The starting design is a nanobody directed against bacterial holo-[acyl-carrier-protein] synthase, and it sits on a largely helical face of the enzyme. All structures and binding effects described here are predictions from computer-generated interfaces, not measurements.

Target sequence: MITGSGIDIVEIKRLQQAIERWGDAFLKKVFTDKELAYSQGKRYPLQHLAARFAAKEAVFKAFGTNPKLNFKDIEISNDSYGRPYCSIKENMSPILLSMSHSHEYAVASAIIQEKKR

Starting design: DVQLVESGGGLVQPGGSLRLSCAASGRTSSIGAMGWFRQAPGKEREFIGAIYWSGGYTYYALSEKGRFTISRDNSKNTLYLQMNSLRPEDTAVYYCAAQLIGIVGDEEFYDYWGQGTLVTVSS

Residues are numbered sequentially along each chain, not by an antibody scheme. The binder's CDR3 lays Ile101, Ile103 and Phe109 across a hydrophobic surface around target Phe26, while its Asp106 meets target Lys29 and its Asp111 pairs with target Arg21. CDR2 reaches target Glu57, Lys61 and the loop beyond them, and the CDR1 backbone hydrogen-bonds to target Arg14.

## Threonine at 110

The first variant has threonine in place of Tyr110, a CDR3 residue that only grazes target Trp22. Its predicted grip on the target is about as tight as before, and the starting design stays. Threonine is just as peripheral, suggesting that the ring contributes little directly.

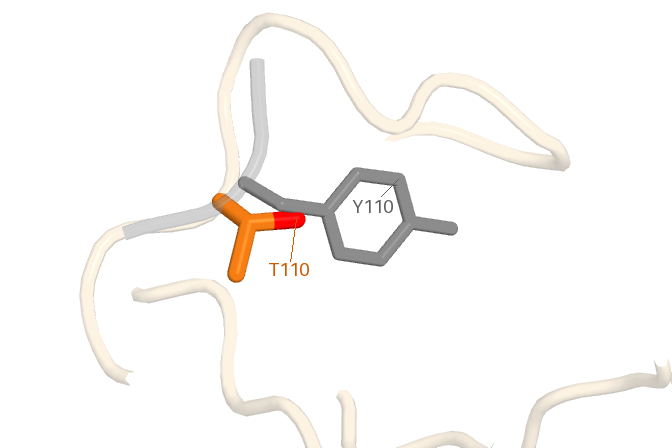
Threonine (orange) in place of Tyr110 (gray), with no target residue (blue in other close-ups) near enough to be drawn. Only one of the repeated predictions is pictured each time, with dashes for its possible hydrogen bonds; the text follows the consensus of the predictions, so the two can differ.

## Leucine at 110

Leucine in place of Tyr110 alters the same marginal contact with target Trp22. In the model, this variant looks like a worse binder than the starting design. It cannot be placed reliably, so contacts offer no explanation.

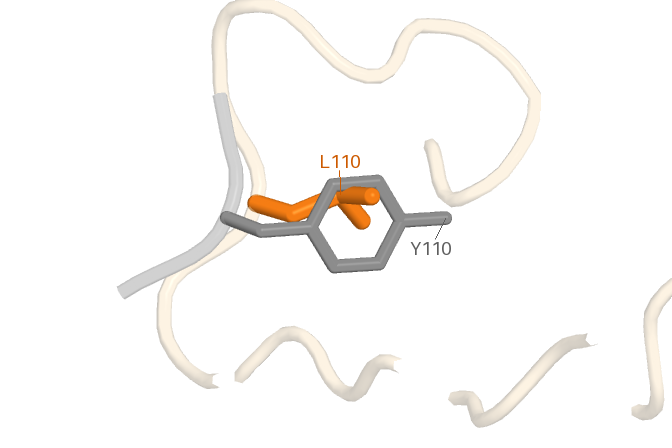
Leucine in place of Tyr110, with no target residue near enough to be drawn.

## Methionine at 101

Binder Ile101 rests against target Leu15, Phe26 and Phe53. With methionine in place of Ile101, the complex is expected to form less readily. No dependable pose emerges, but a flexible, unbranched chain may fit this hydrophobic patch poorly.

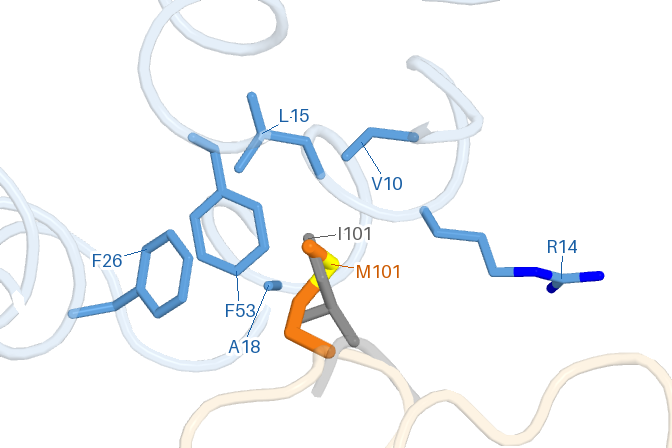
Methionine in place of Ile101, beside target Leu15, Phe26 and Phe53.

## Glycine at 100

Glycine in place of Leu100 removes a CDR3 side chain that only brushes target Arg14. In predicted binding, this is a large improvement over the starting design, and it is carried forward. Glycine also makes little contact, but binder Ile103 gains target Lys29 while losing Phe53, and binder Asp111 settles against target Arg21. Less bulk or greater backbone freedom may let the loop seat better.

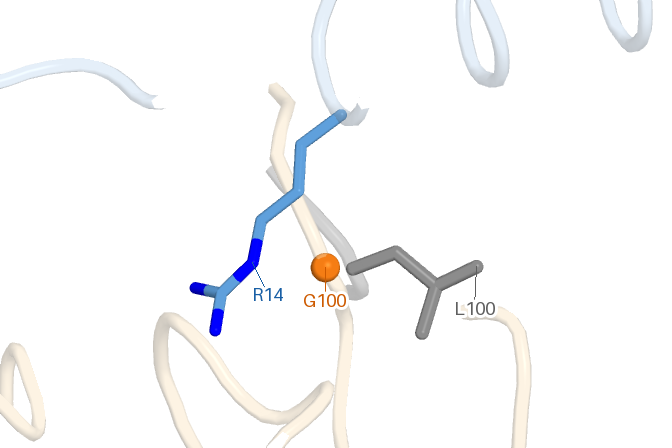
Glycine in place of Leu100, near target Arg14.

## Leucine at 103

Binder Ile103 now touches target Lys29, Val30 and Phe71. Swapped into the best design so far, leucine in place of Ile103 impairs modelled binding. Leucine keeps target Val30 and Phe71 but trades Lys29 for Phe26, and binder Glu108 loses its salt bridge to that lysine. Side-chain shape seems to matter here, beyond hydrophobicity.

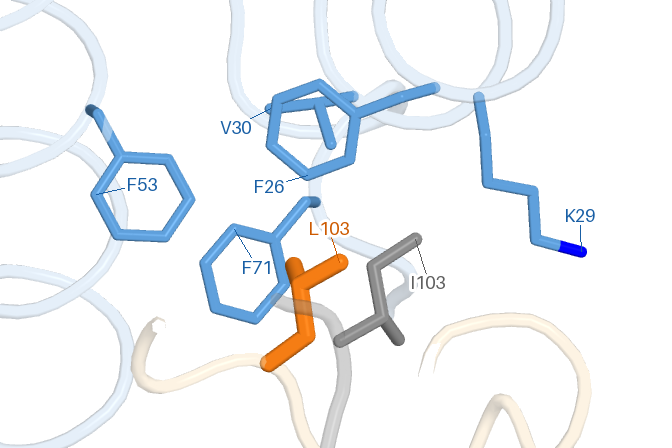
Leucine in place of Ile103, among target Phe26, Lys29, Val30 and Phe71.

## Leucine at 101

Leucine in place of Ile101 moves the branch point of a side chain lying against target Arg14, Leu15 and Phe53. The change pushes predicted binding upward and is kept. Leucine holds those partners and adds target Phe26, while the backbones of binder Ser30 and Gly100 gain hydrogen bonds to target Arg14. A branch farther from the backbone probably fills the patch better.

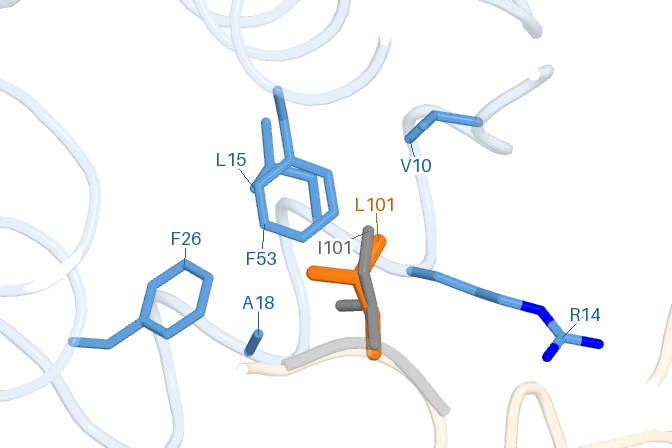
Leucine in place of Ile101, among target Arg14, Leu15, Phe26 and Phe53.

## Arginine at 52

In CDR2, Tyr52 hydrogen-bonds to target Glu57 and leans on both it and Lys61. With arginine in place of Tyr52, the computed grip is essentially no tighter or looser, so tyrosine stays. Arginine forms a salt bridge with target Glu57, perhaps offset by lost hydrogen bonds to target Asn66 and Arg14.

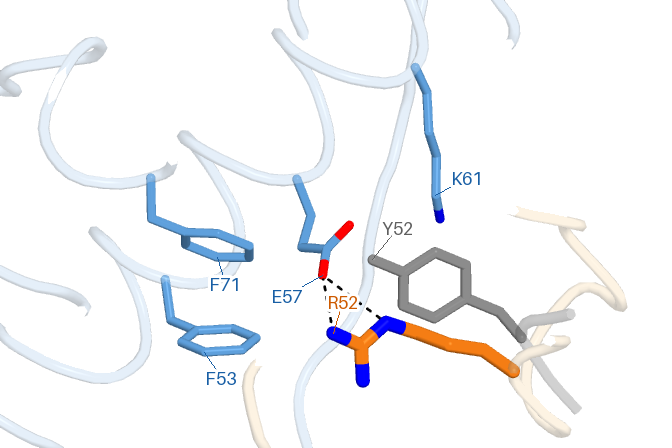
Arginine in place of Tyr52, near target Glu57 and Lys61.

## Tyrosine at 32

Tyrosine in place of Gly32 adds a ring where CDR1 scarcely reaches target Arg14. The modelled variant looks like neither a better nor a worse binder than the best design so far, and is not kept. Tyrosine hydrogen-bonds to target Asp8 and Glu57 and touches Phe53. These gains may be cancelled as binder Ile31 loses its backbone bond to target Arg14 and binder Leu101 leaves target Phe26.

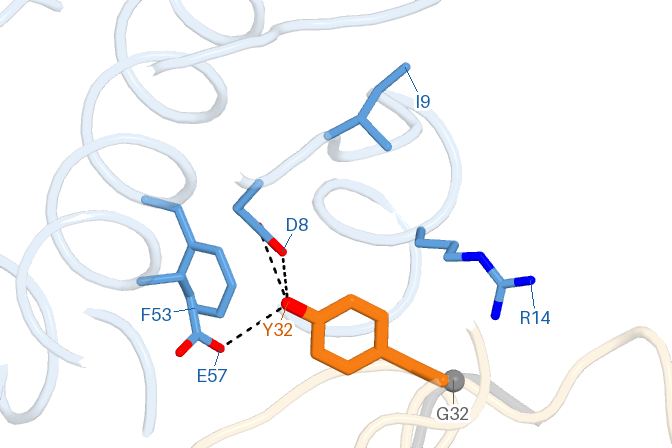
Tyrosine in place of Gly32, near target Asp8, Arg14, Phe53 and Glu57.

## Isoleucine at 109

Binder Phe109 nestles among target Trp22, Ala25, Phe26 and Lys29. With isoleucine in place of Phe109, the complex is predicted to form far less readily. The pose is uncertain, but a smaller aliphatic group probably cannot cover this helical surface as the flat ring does.

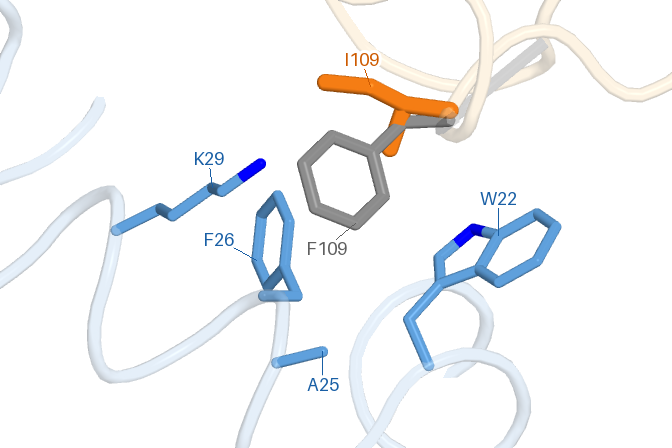
Isoleucine in place of Phe109, laid onto the earlier design's pose beside target Trp22, Ala25, Phe26 and Lys29.

## Tryptophan at 106

Tryptophan in place of Asp106 replaces a CDR3 carboxylate that forms a salt bridge with target Lys29. For computed binding, this is a large step backward. The model finds no convincing placement, plausibly because the charge pair is gone and the indole is hard to accommodate.

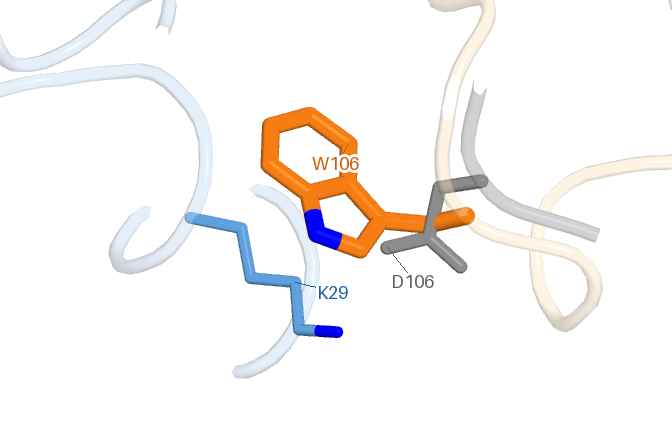
Tryptophan in place of Asp106, near target Lys29.

## Glutamate at 111

Binder Asp111 forms a salt bridge with target Arg21 and also touches Trp22. Introduced into the best design so far, glutamate in place of Asp111 does not appreciably alter predicted binding, and aspartate stays. The salt bridge survives while the Trp22 contact goes, suggesting that charge matters more than length.

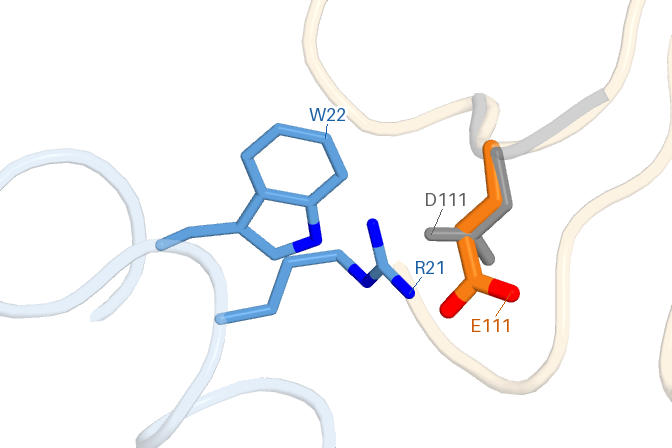
Glutamate in place of Asp111, beside target Arg21 and Trp22.

## Tryptophan at 103

Tryptophan in place of Ile103 enlarges the side chain that meets target Lys29, Val30 and Phe71. It pushes modelled binding sharply downward. The indole keeps target Phe71 but leaves the other partners for Phe60, and backbone hydrogen bonds to target Arg14 and Asn66 are lost. Its bulk may displace the binder more widely.

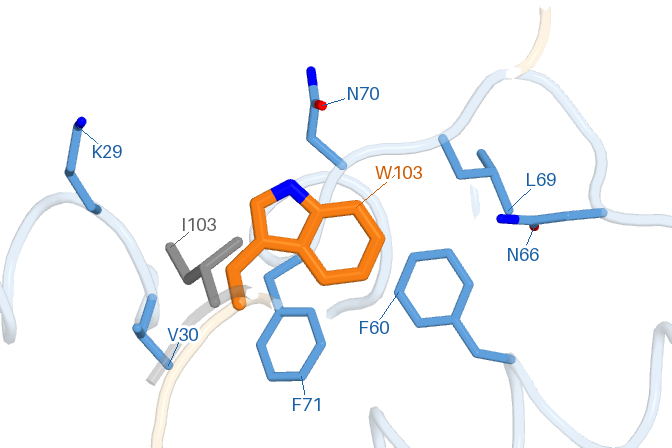
Tryptophan in place of Ile103, near target Lys29, Val30, Phe60 and Phe71.

## Isoleucine at 32

This variant has isoleucine in place of Gly32, which makes only glancing contact with target Arg14. Its predicted grip is far looser than before, and its position is unresolved. Since tyrosine is tolerated, branching next to the backbone is a likelier cause than size alone.

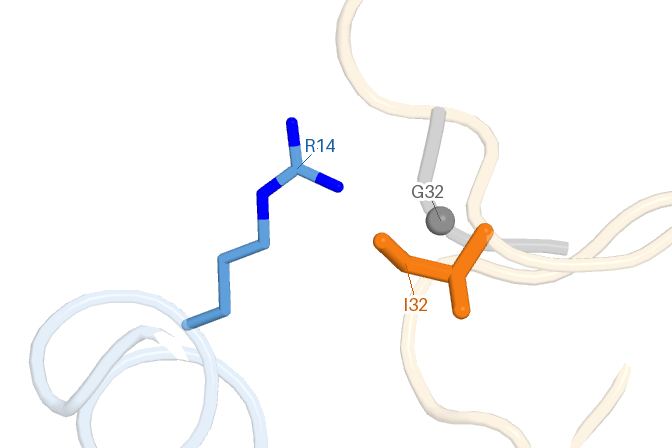
Isoleucine in place of Gly32, near target Arg14.

## Glutamine at 100

Glutamine in place of Gly100 adds a side chain where the binder's backbone hydrogen-bonds to target Arg14. In the model, this looks like a much worse binder than the best design so far. It has no trustworthy pose, but with leucine also inferior to glycine, the loop appears to need room or flexibility here.

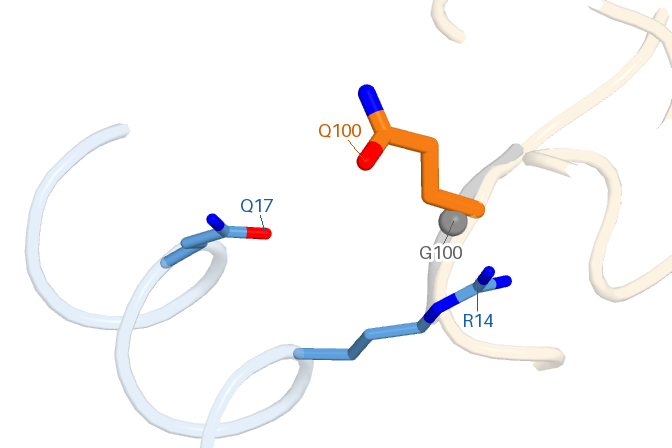
Glutamine in place of Gly100, near target Arg14 and Gln17.

## Glycine at 59

In CDR2, Tyr59 lies against target Asn66 and hydrogen-bonds to it. With glycine in place of Tyr59, the complex is expected to form much less readily. Glycine makes no lasting contact, and binder Tyr60 and Leu62 also lose interactions with target Asn66. The ring probably braces this edge of the interface.

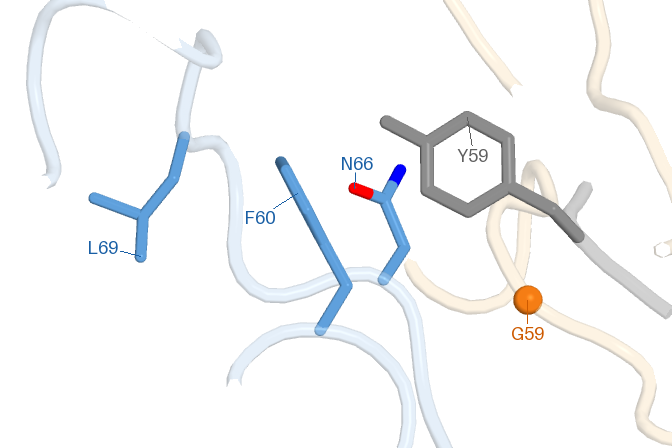
Glycine in place of Tyr59, near target Phe60, Asn66 and Leu69.

## Aspartate at 55 and phenylalanine at 59

This variant combines aspartate in place of Gly55, which has no stable target contact, with phenylalanine in place of Tyr59, the partner of target Asn66. In predicted binding, the pair is an improvement, and both are carried forward. Binder Asp55 forms a salt bridge with target Lys61, and binder Phe59 stays against Asn66 without the hydrogen bond. Binder Tyr57 also gains hydrogen bonds to the backbone of target Lys61 and Gly64. Adding a charge pair while retaining a ring may explain the gain, but neither change is tested alone.

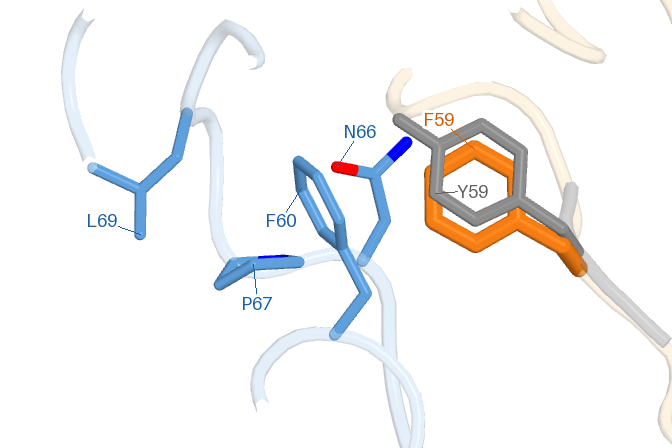
Phenylalanine in place of Tyr59, near target Phe60, Asn66 and Pro67.

## Serine at 57

Serine in place of Tyr57 shortens the CDR2 residue that rests on target Lys61 and bonds to the backbone there and at Gly64. The change leaves computed binding about the same and is not kept. Serine still touches Lys61 but lacks those hydrogen bonds, which suggests that they add little.

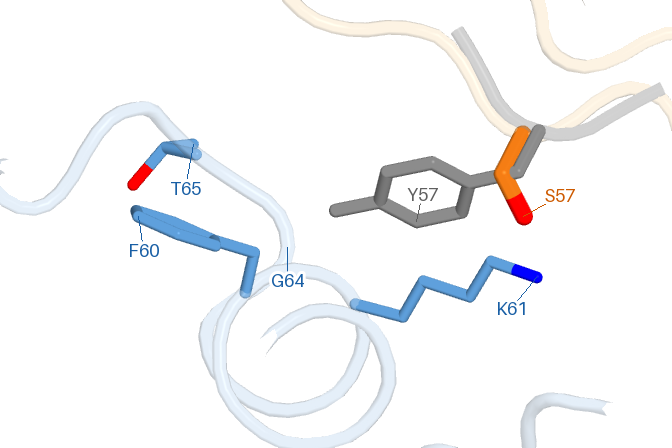
Serine in place of Tyr57, near target Lys61, Gly64 and Thr65.

## Asparagine at 52 and glutamate at 111

Here asparagine in place of Tyr52, which meets target Glu57 and Lys61, accompanies glutamate in place of Asp111, which meets target Arg21 and Trp22. Together they push predicted binding steeply downward. Glutamate preserves the old contacts, whereas asparagine hardly reaches target Asp8 and Glu57, and binder Asp55 comes close to the like-charged Asp8. Because glutamate alone makes little difference in an earlier design, the short asparagine is the likelier cause.

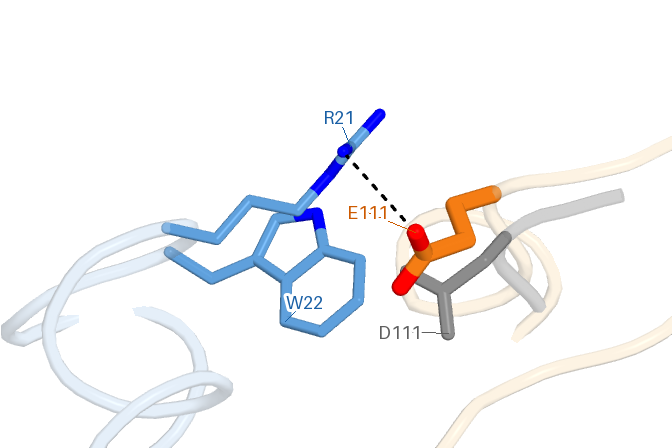
Glutamate in place of Asp111, with target Arg21 and Trp22.

## Glutamine at 103

Glutamine in place of Ile103 puts a polar group where the binder contacts target Lys29, Val30 and Phe71. The modelled grip is far looser than before. Glutamine turns to target Phe60, Asn70 and Phe71 and hydrogen-bonds to the backbone of Leu69 and Phe71. These bonds apparently cannot repay the loss of packing at Lys29 and Val30 and of hydrogen bonds elsewhere.

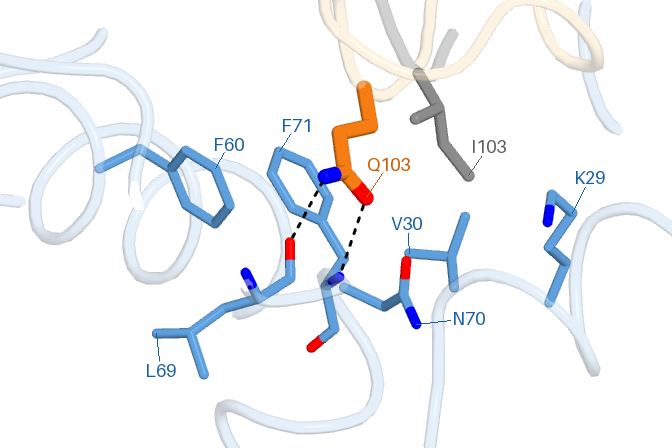
Glutamine in place of Ile103, near target Val30, Phe60, Leu69, Asn70 and Phe71.

## The resulting interface

The best design overall is: DVQLVESGGGLVQPGGSLRLSCAASGRTSSIGAMGWFRQAPGKEREFIGAIYWSDGYTFYALSEKGRFTISRDNSKNTLYLQMNSLRPEDTAVYYCAAQGLGIVGDEEFYDYWGQGTLVTVSS

It carries aspartate in place of Gly55, phenylalanine in place of Tyr59, glycine in place of Leu100 and leucine in place of Ile101. Its interface is modelled with confidence, and its predicted binding is far better than that of the starting design.

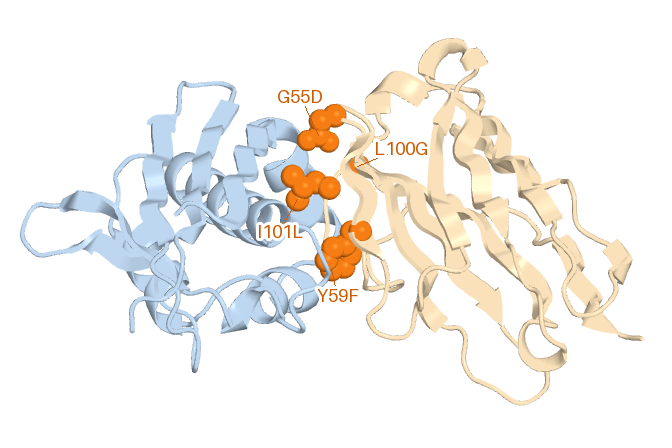
The whole final complex, with the target pale blue, the binder pale orange and the side chains that differ from the start as orange spheres.

The predictions favor a closely fitted hydrophobic CDR3: leucine at 101 against target Leu15, Phe26 and Phe53, isoleucine at 103 against target Val30 and Phe71, and phenylalanine at 109 beside target Trp22. Glycine is preferred at 100, where the backbone joins CDR1 in holding target Arg14. Around this core, acidic binder residues face the target's basic ones, with 106 and 108 at Lys29 and either aspartate or glutamate at 111 meeting Arg21. In CDR2, the favored arrangement combines aspartate at 55 near target Lys61 with a ring at 59 against target Asn66, and keeps a long polar side chain at 52 that reaches target Glu57.

Binder position 57 tolerates serine and 110 tolerates threonine, though not leucine. The predictions argue against reshaping Ile103, putting methionine at 101 or isoleucine at 32, adding bulk at 100, exchanging Asp106 for a large aromatic, or removing the rings at 59 and 109.